A phenylalanine on a loop, close to acidic side chains, marked the site on AAEL012067-PA, a Stegomyia protein, against which this nanobody was modelled. All structures and outcomes here were computed rather than measured, so the effects are plausible but untested predictions.

Target sequence: MSRLIQVTALECYECFGVNECNGEQKDHTVQCEDTIAQAVFGQISSLFYPTLQDSLVRNGKFQCSSFRFTRQGEVNASILIRGCMFETREELCRIQASPANFGVLNCHACRSNRCNGSAAFGWNVLLVMASLVASLWMAK

Starting nanobody, numbered sequentially rather than by an antibody scheme: EVQLVESGGGLVQTGDSLRLSCAASGSTFNIFMMAWFRQAPGKQRELVARVLSNGSTRYADFAKVRFTISRDTAKQTVYLQMSSLRPEDTAVYYCAVIAFLLEYWGQGTQVTVSS

Modelled complex:
């Protein structure tokens, strides 16, 4: 008799491209497994992270990721990718991306269910604003 | 630069089937994703289905039963088989691909389903 009660795969948002990631269907999620993470890894490593393979930890555990590429001089992203990624020895977003990609690659990674949504960057702004307000009150 | 040519649209009756095709050319690298989107008059563009280079697919809820996406990697062509068509499927259907972190779009093909 098998028991699967305590096994829950990490659940991440998954989308590929600006229209899927920003559209009405942006809330699609997947449970992470090797094949799903391999798709994101293959796309991102070939263009931005030539050494990422060396940092992977293939132990059946995953993280959620979000990548935004914006071309030089533009404000809107040319591509968005959200999905599962393999675990990494270093923090994924601290691994150096290739500067030869003529734009900016923004990276976000996290380890709780559905943590890689579009709102993930907004909490940092709220923390900064709260700190600024507190500082102003104390300066009185 | 990737160029996309859609074909297979047209006027059909409720209950008919239709197969859309989209051929991609001009890429010297593998195409990561091929997809179909649609846009009905007065509505926002929505995903119908997409297929990744590893064969993984996703369908919108309205498409899961009636539509099938497939790709022919040798021809770099994506297909959408549409069955049991309904008037609410009337839209311009767009082919989209992702190569090199860029999205490319076709000009769209009209599908009209009459009562």
């Amino acid at each position: 008799m098998s028991r699967l009660i305590q096994v829950t795969a990490l659940e991440c948002y998954e989308c590929f491209g600006v229209n899927e990631c920003n559209g009405e269907q942006k809330d699609h999620t997947v449970q992470c497994e090797d094949t799903i993470a391999q798709a994101v890894f293959g796309q991102i490593s070939s263009l931005f992270y030539p050494t990422l393979q060396d940092s992977l930890v293939r132990n059946g555990k995953f993280q959620c990721s979000s990548f935004r590429f914006t071309r030089q001089g533009e404000v809107n992203a040319s591509i968005l990718i959200r999905g599962c990624m393999f675990e990494t020895r270093e923090e994924l977003c601290r691994i150096q991306a290739s500067p030869a990609n003529f734009g900016v690659l923004n990276c976000h990674a996290c380890r709780s269910n559905r943590c890689n949504g579009s709102a993930a960057f907004g909490w940092n702004v709220l923390l900064v604003m709260a700190s600024l307000v507190a500082s102003l009150w104390m300066a009185k | 630069e990737v160029q996309l040519v859609e074909s297979g649209g047209g006027l059909v009756q409720t209950g008919d089937s239709l197969r859309l095709s989209c051929a991609a050319s001009g890429s010297t690298f593998n195409i990561f994703m091929m997809a179909w989107f649609r846009q009905a008059p007065g509505k926002q563009r929505e995903l119908v289905a997409r297929v990744l280079s590893n064969g993984s697919t996703r369908y919108a809820d309205f498409a899961k039963v009636r539509f099938t996406i497939s790709r022919d990697t040798a021809k770099q062509t994506v297909y959408l088989q549409m069955s049991s068509l309904r008037p609410e499927d009337t839209a311009v259907y767009y082919c989209a691909v992702i190569a090199f972190l860029l999205e490319y779009w076709g000009q769209g093909t009209q599908v009209t389903v009459s009562s």

That phenylalanine, target Phe16, lay against the binder's Phe32 and Met33 (CDR1), Arg50 and Leu52 (CDR2), and Ile98 (CDR3). Binder Arg50 also formed salt bridges with target Glu14 and Glu20. Every swap below was made in the binder and judged against the running best, initially the starting design.

With L101H, in CDR3, computed binding went down. Binder Leu101 had nestled against target Leu47, Phe48, Phe69 and Ile79, whereas histidine only grazed Leu47 and Ile79. A polar ring probably suited this greasy patch poorly.

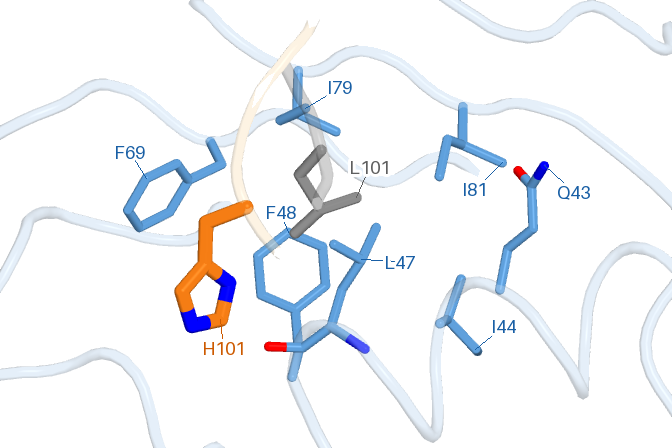
L101H near target Leu47, Phe48, Phe69 and Ile79, with the old side chain gray, the new one orange and target residues blue. Only one of the repeated predictions is pictured each time, with dashes for its possible hydrogen bonds; the text counts only contacts that most of the models share.

L101R also made the modelled interface deteriorate. Arginine kept contact with target Leu47, Phe48 and Phe69, reached Ala100 and hydrogen-bonded to the Leu47 backbone, but lost Ile79. Placing a charge among nonpolar groups may have cost more than the new contacts returned.

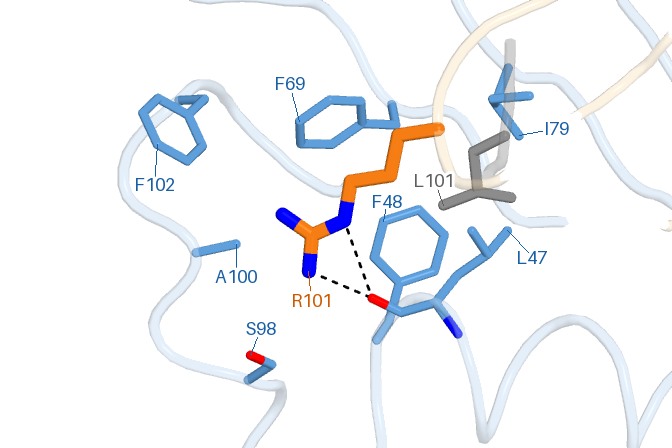
L101R among target Leu47, Phe48, Phe69 and Ala100.

R58Y/L101A left computed binding about level. In CDR2, tyrosine gave up arginine's salt bridge to target Glu20 and its hydrogen bond to the Gln25 backbone, resting instead against Gln25 and His28. Alanine at binder position 101 touched only target Leu47 and Ile79. Either both swaps were tolerated or one offset the other, and neither was kept.

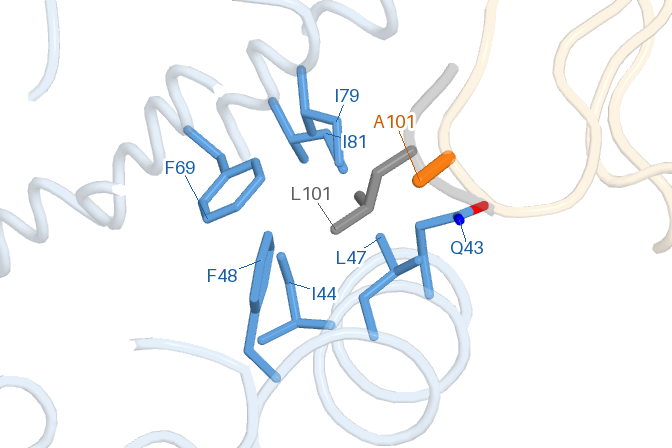
L101A beside target Leu47, Phe48, Phe69 and Ile79.

I98E sent computed binding sharply down. Binder Ile98 had leaned on target Phe16, and with glutamate the model could not place the nanobody reliably. The likely cause was a carboxylate forced against an aromatic ring, where it would lose water without gaining a charged partner.

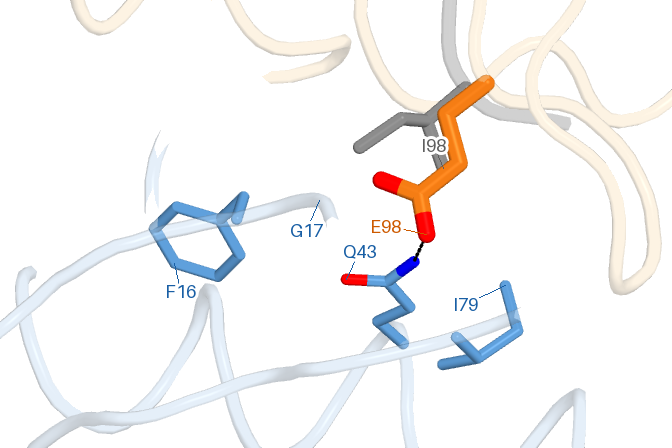
I98E near target Phe16, Gly17, Gln43 and Ile79.

Under R58H, the modelled interface improved. Histidine surrendered the salt bridge to target Glu20 but hydrogen-bonded to Gln25 and His28 while staying in contact with the latter. A compact ring that can both donate and accept hydrogen bonds seemed to suit this polar loop better than a long cation. The swap entered the running best.

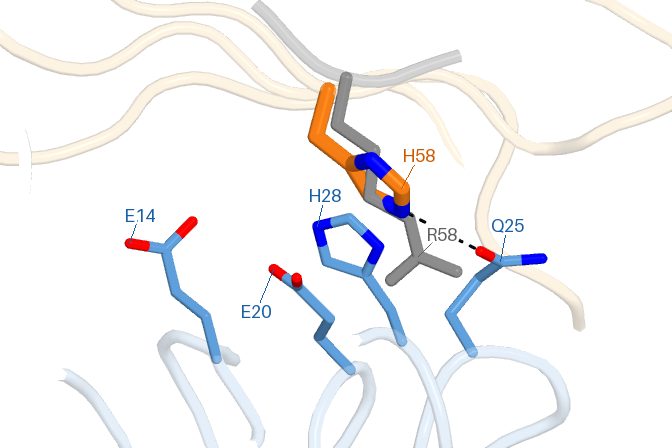
R58H with target Glu20, Gln25 and His28.

L102D raised computed binding and was carried forward too. In CDR3, leucine had merely rested against target Arg71, whereas aspartate formed a salt bridge with it. Giving that positive charge a partner was the likely source of the gain.

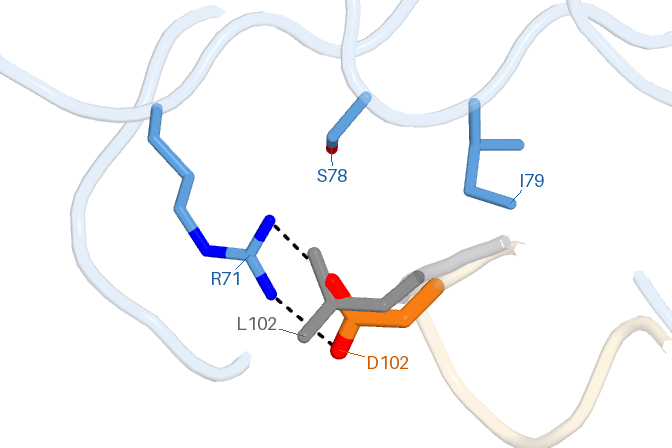
L102D beside target Arg71, Ser78 and Ile79.

The next candidate, H58Y/D102E, lowered computed binding. Tyrosine lay against target Gln25 and His28 without histidine's hydrogen bonds, while glutamate preserved the bridge to target Arg71. The missing bonds offered the simpler explanation, although the longer acid could also have contributed.

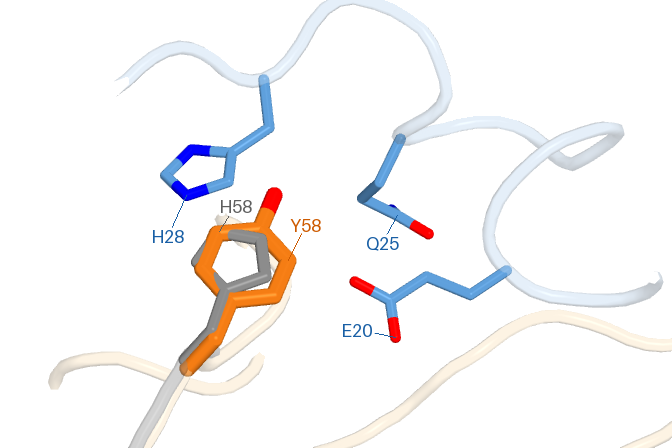
H58Y next to target Glu20, Gln25 and His28.

The modelled interface deteriorated with F32D. Aspartate stayed against target Gln43 and hydrogen-bonded to Ser46, but lost the phenylalanine's contact with target Phe16. Binder Met33 and Ile98 came away from that ring as well. New backbone hydrogen bonds from CDR3 to target Arg71 apparently could not make up for the thinner nonpolar cover.

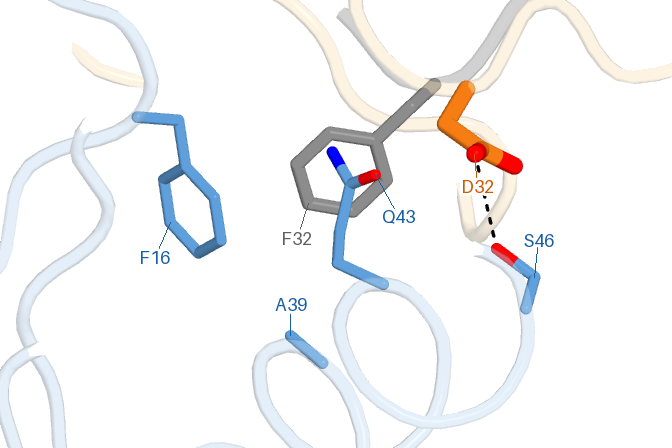
F32D near target Phe16, Gln43 and Ser46.

R50E caused a steep fall in computed binding. Binder Arg50 had bridged target Glu14 and Glu20 while lying against Phe16, and the variant had no dependable bound arrangement. Reversing the charge presumably replaced attraction with repulsion.

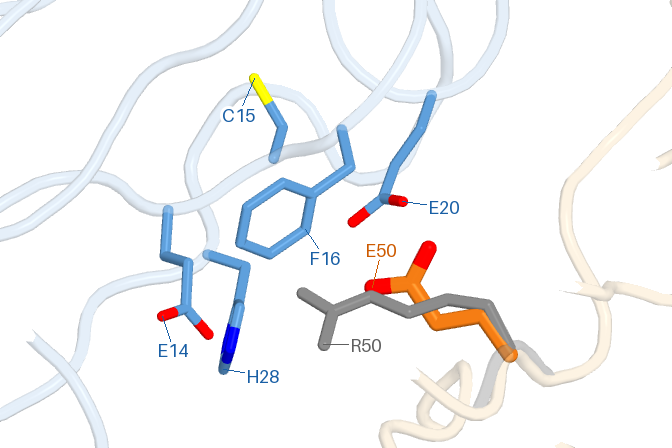
R50E overlaid on the running best's pose, with target Glu14, Phe16 and Glu20.

With R50W, too, the modelled interface deteriorated severely, and the nanobody's placement was uncertain. Tryptophan could in principle cover target Phe16, but it is bulky and cannot form salt bridges with Glu14 and Glu20. Together, these swaps suggested that the position needed a positive charge, and that simply avoiding a negative one was insufficient.

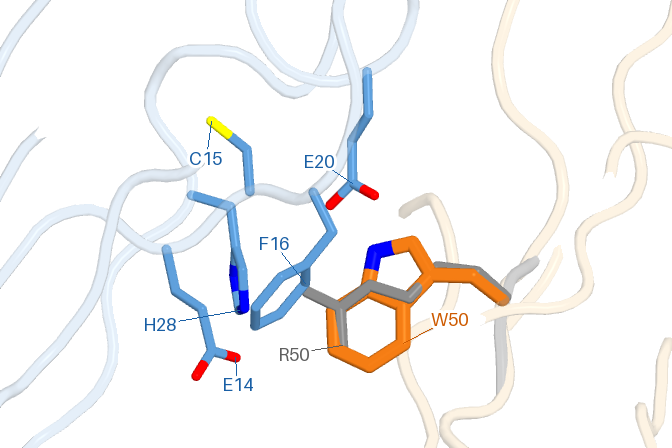
R50W overlaid on the running best's pose, with target Glu14, Phe16 and Glu20.

For D102E/E103R, computed binding dropped heavily. Binder Asp102 had paired with target Arg71, and binder Glu103 had lain along target Gly17 and Val18, hydrogen-bonding to the Val18 backbone and to Asn19. No trustworthy complex emerged. Because glutamate at 102 had kept its bridge earlier, suspicion fell on arginine at 103, which cannot accept hydrogen bonds as a carboxylate does, but its effect was not isolated.

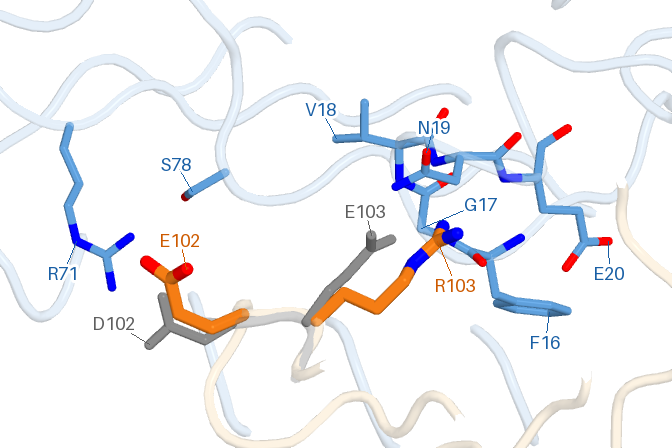
D102E/E103R overlaid on the running best's pose, with target Gly17, Val18, Asn19 and Arg71.

S56R/F100G improved the modelled interface and joined the running best. In CDR2, Ser56 had made no lasting contact, whereas arginine formed a salt bridge with target Glu14 and lay against Ile36. In CDR3, glycine gave up the phenylalanine's contact with target Leu47 and made a backbone hydrogen bond to Gln43, perhaps helped by its flexibility. Either swap, or both, could have produced the gain.

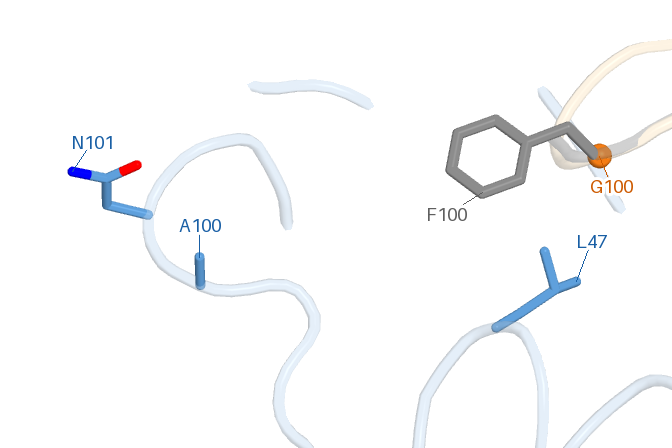
F100G near target Leu47, Ala100 and Asn101.

After R56Q, computed binding was essentially unchanged. Glutamine traded the contacts with target Glu14 and Ile36 for a hydrogen bond to the Thr35 backbone, and binder Met33 regained a contact with target Phe16 lost in the previous step. The salt bridge from position 56 therefore looked replaceable, though arginine stayed in the running best.

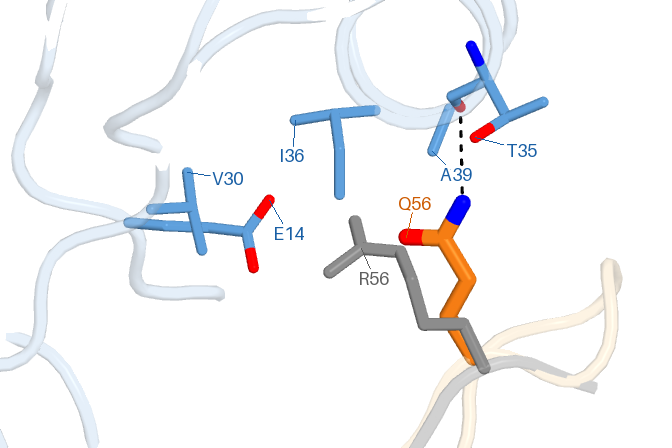
R56Q with target Glu14, Thr35 and Ile36.

R56K/I98P brought computed binding down. Lysine touched target Ile36 but missed Glu14. Proline lost the isoleucine's hold on target Phe16 and Ile79 and only brushed Gln43, while binder Glu103 lost its hydrogen bond to the target's Val18 backbone. Since glutamine at 56 had been tolerated without a salt bridge, proline was the likelier cause, possibly by distorting CDR3.

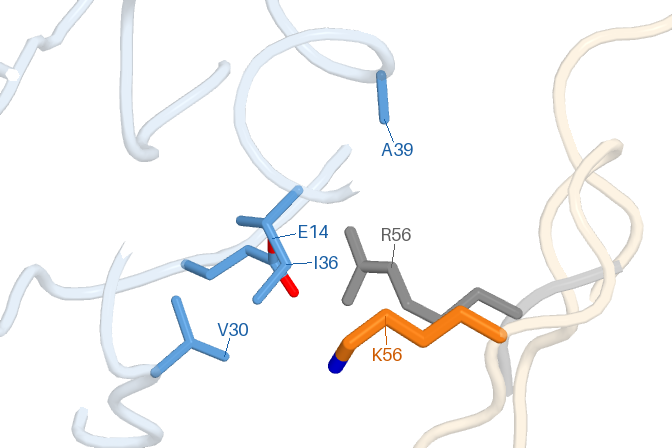
R56K near target Glu14, Val30 and Ile36.

The modelled interface held steady with M33L. Methionine had been only skimming target Phe16 and Glu20, and leucine made firmer contact with Phe16. The contacts did not explain why this brought no gain, and the swap was not retained.

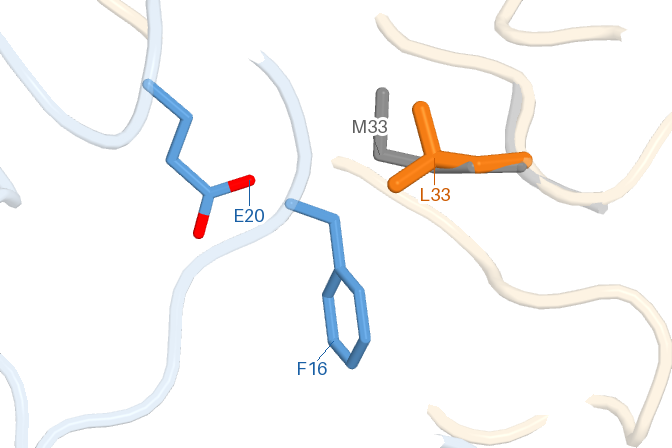
M33L beside target Phe16 and Glu20.

L52Y produced a large decline in computed binding. Like leucine, tyrosine touched target Phe16, and it added contact with Ala39 and a hydrogen bond to Glu14. Elsewhere, however, binder Phe32 left target Phe16, binder Ile98 left target Ile79, and binder Leu101 left target Leu47. The larger ring may have shifted the nanobody, gaining local contacts at the expense of the wider fit.

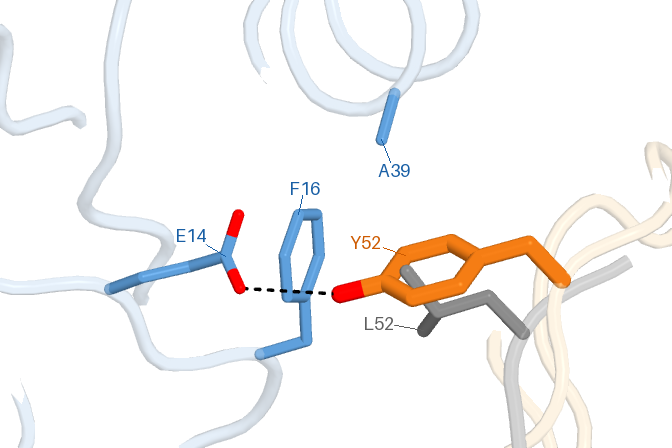
L52Y among target Glu14, Phe16 and Ala39.

With F32Y/E103H, the modelled interface deteriorated greatly, leaving no credible pose to inspect. Tyrosine added a hydroxyl to the ring that had met target Phe16 and Gln43, and histidine removed the carboxylate beside target Val18 and Asn19. The effects could not be separated, although both candidates that replaced binder Glu103 had fared very badly.

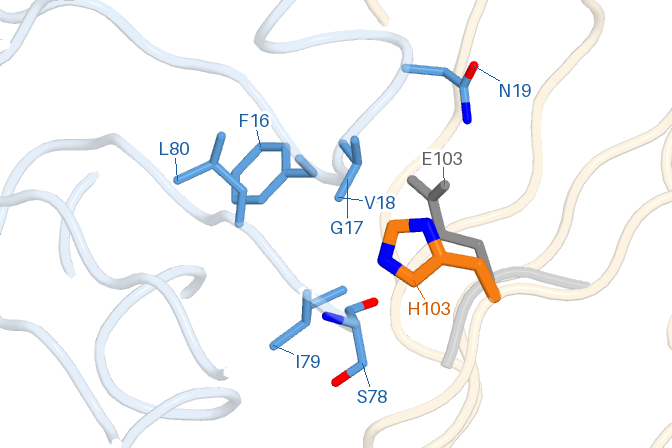
E103H overlaid on the running best's pose, with target Phe16, Gly17, Val18 and Asn19.

The best design overall carried S56R/R58H/F100G/L102D. Its computed binding was far above that of the start, and its interface was predicted with confidence.

Final nanobody: EVQLVESGGGLVQTGDSLRLSCAASGSTFNIFMMAWFRQAPGKQRELVARVLSNGRTHYADFAKVRFTISRDTAKQTVYLQMSSLRPEDTAVYYCAVIAGLDEYWGQGTQVTVSS

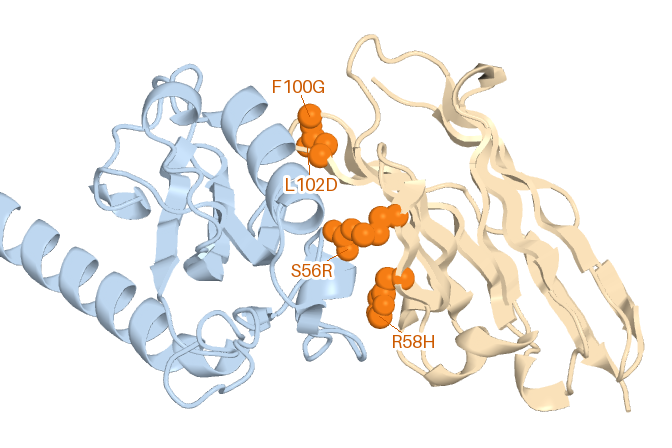
The final complex, with the target pale blue, the binder pale orange and side chains that differ from the start as orange spheres.

Taken together, the predictions favored nonpolar cover for target Phe16, supplied by binder Phe32, Leu52 and Ile98, and a positive charge from binder Arg50 between target Glu14 and Glu20. They disfavored acids at binder positions 32, 50 and 98, bulky aromatics at 50 and 52, and probably proline at 98. Binder position 101 did better with leucine than with histidine or arginine against the hydrophobic patch around target Phe48 and Phe69, although alanine was tolerated in a paired swap.

Around that core, the predictions favored matched polar partners: binder His58 for target Gln25 and His28, binder Asp102 for target Arg71 and, on evidence from paired swaps only, binder Glu103 for target Val18 and Asn19. Binder Arg56 and Gly100 helped as a pair, while position 56 also accepted glutamine and position 33 accepted leucine. New hydrogen bonds brought no predicted benefit when they came at the cost of the nonpolar cover on target Phe16.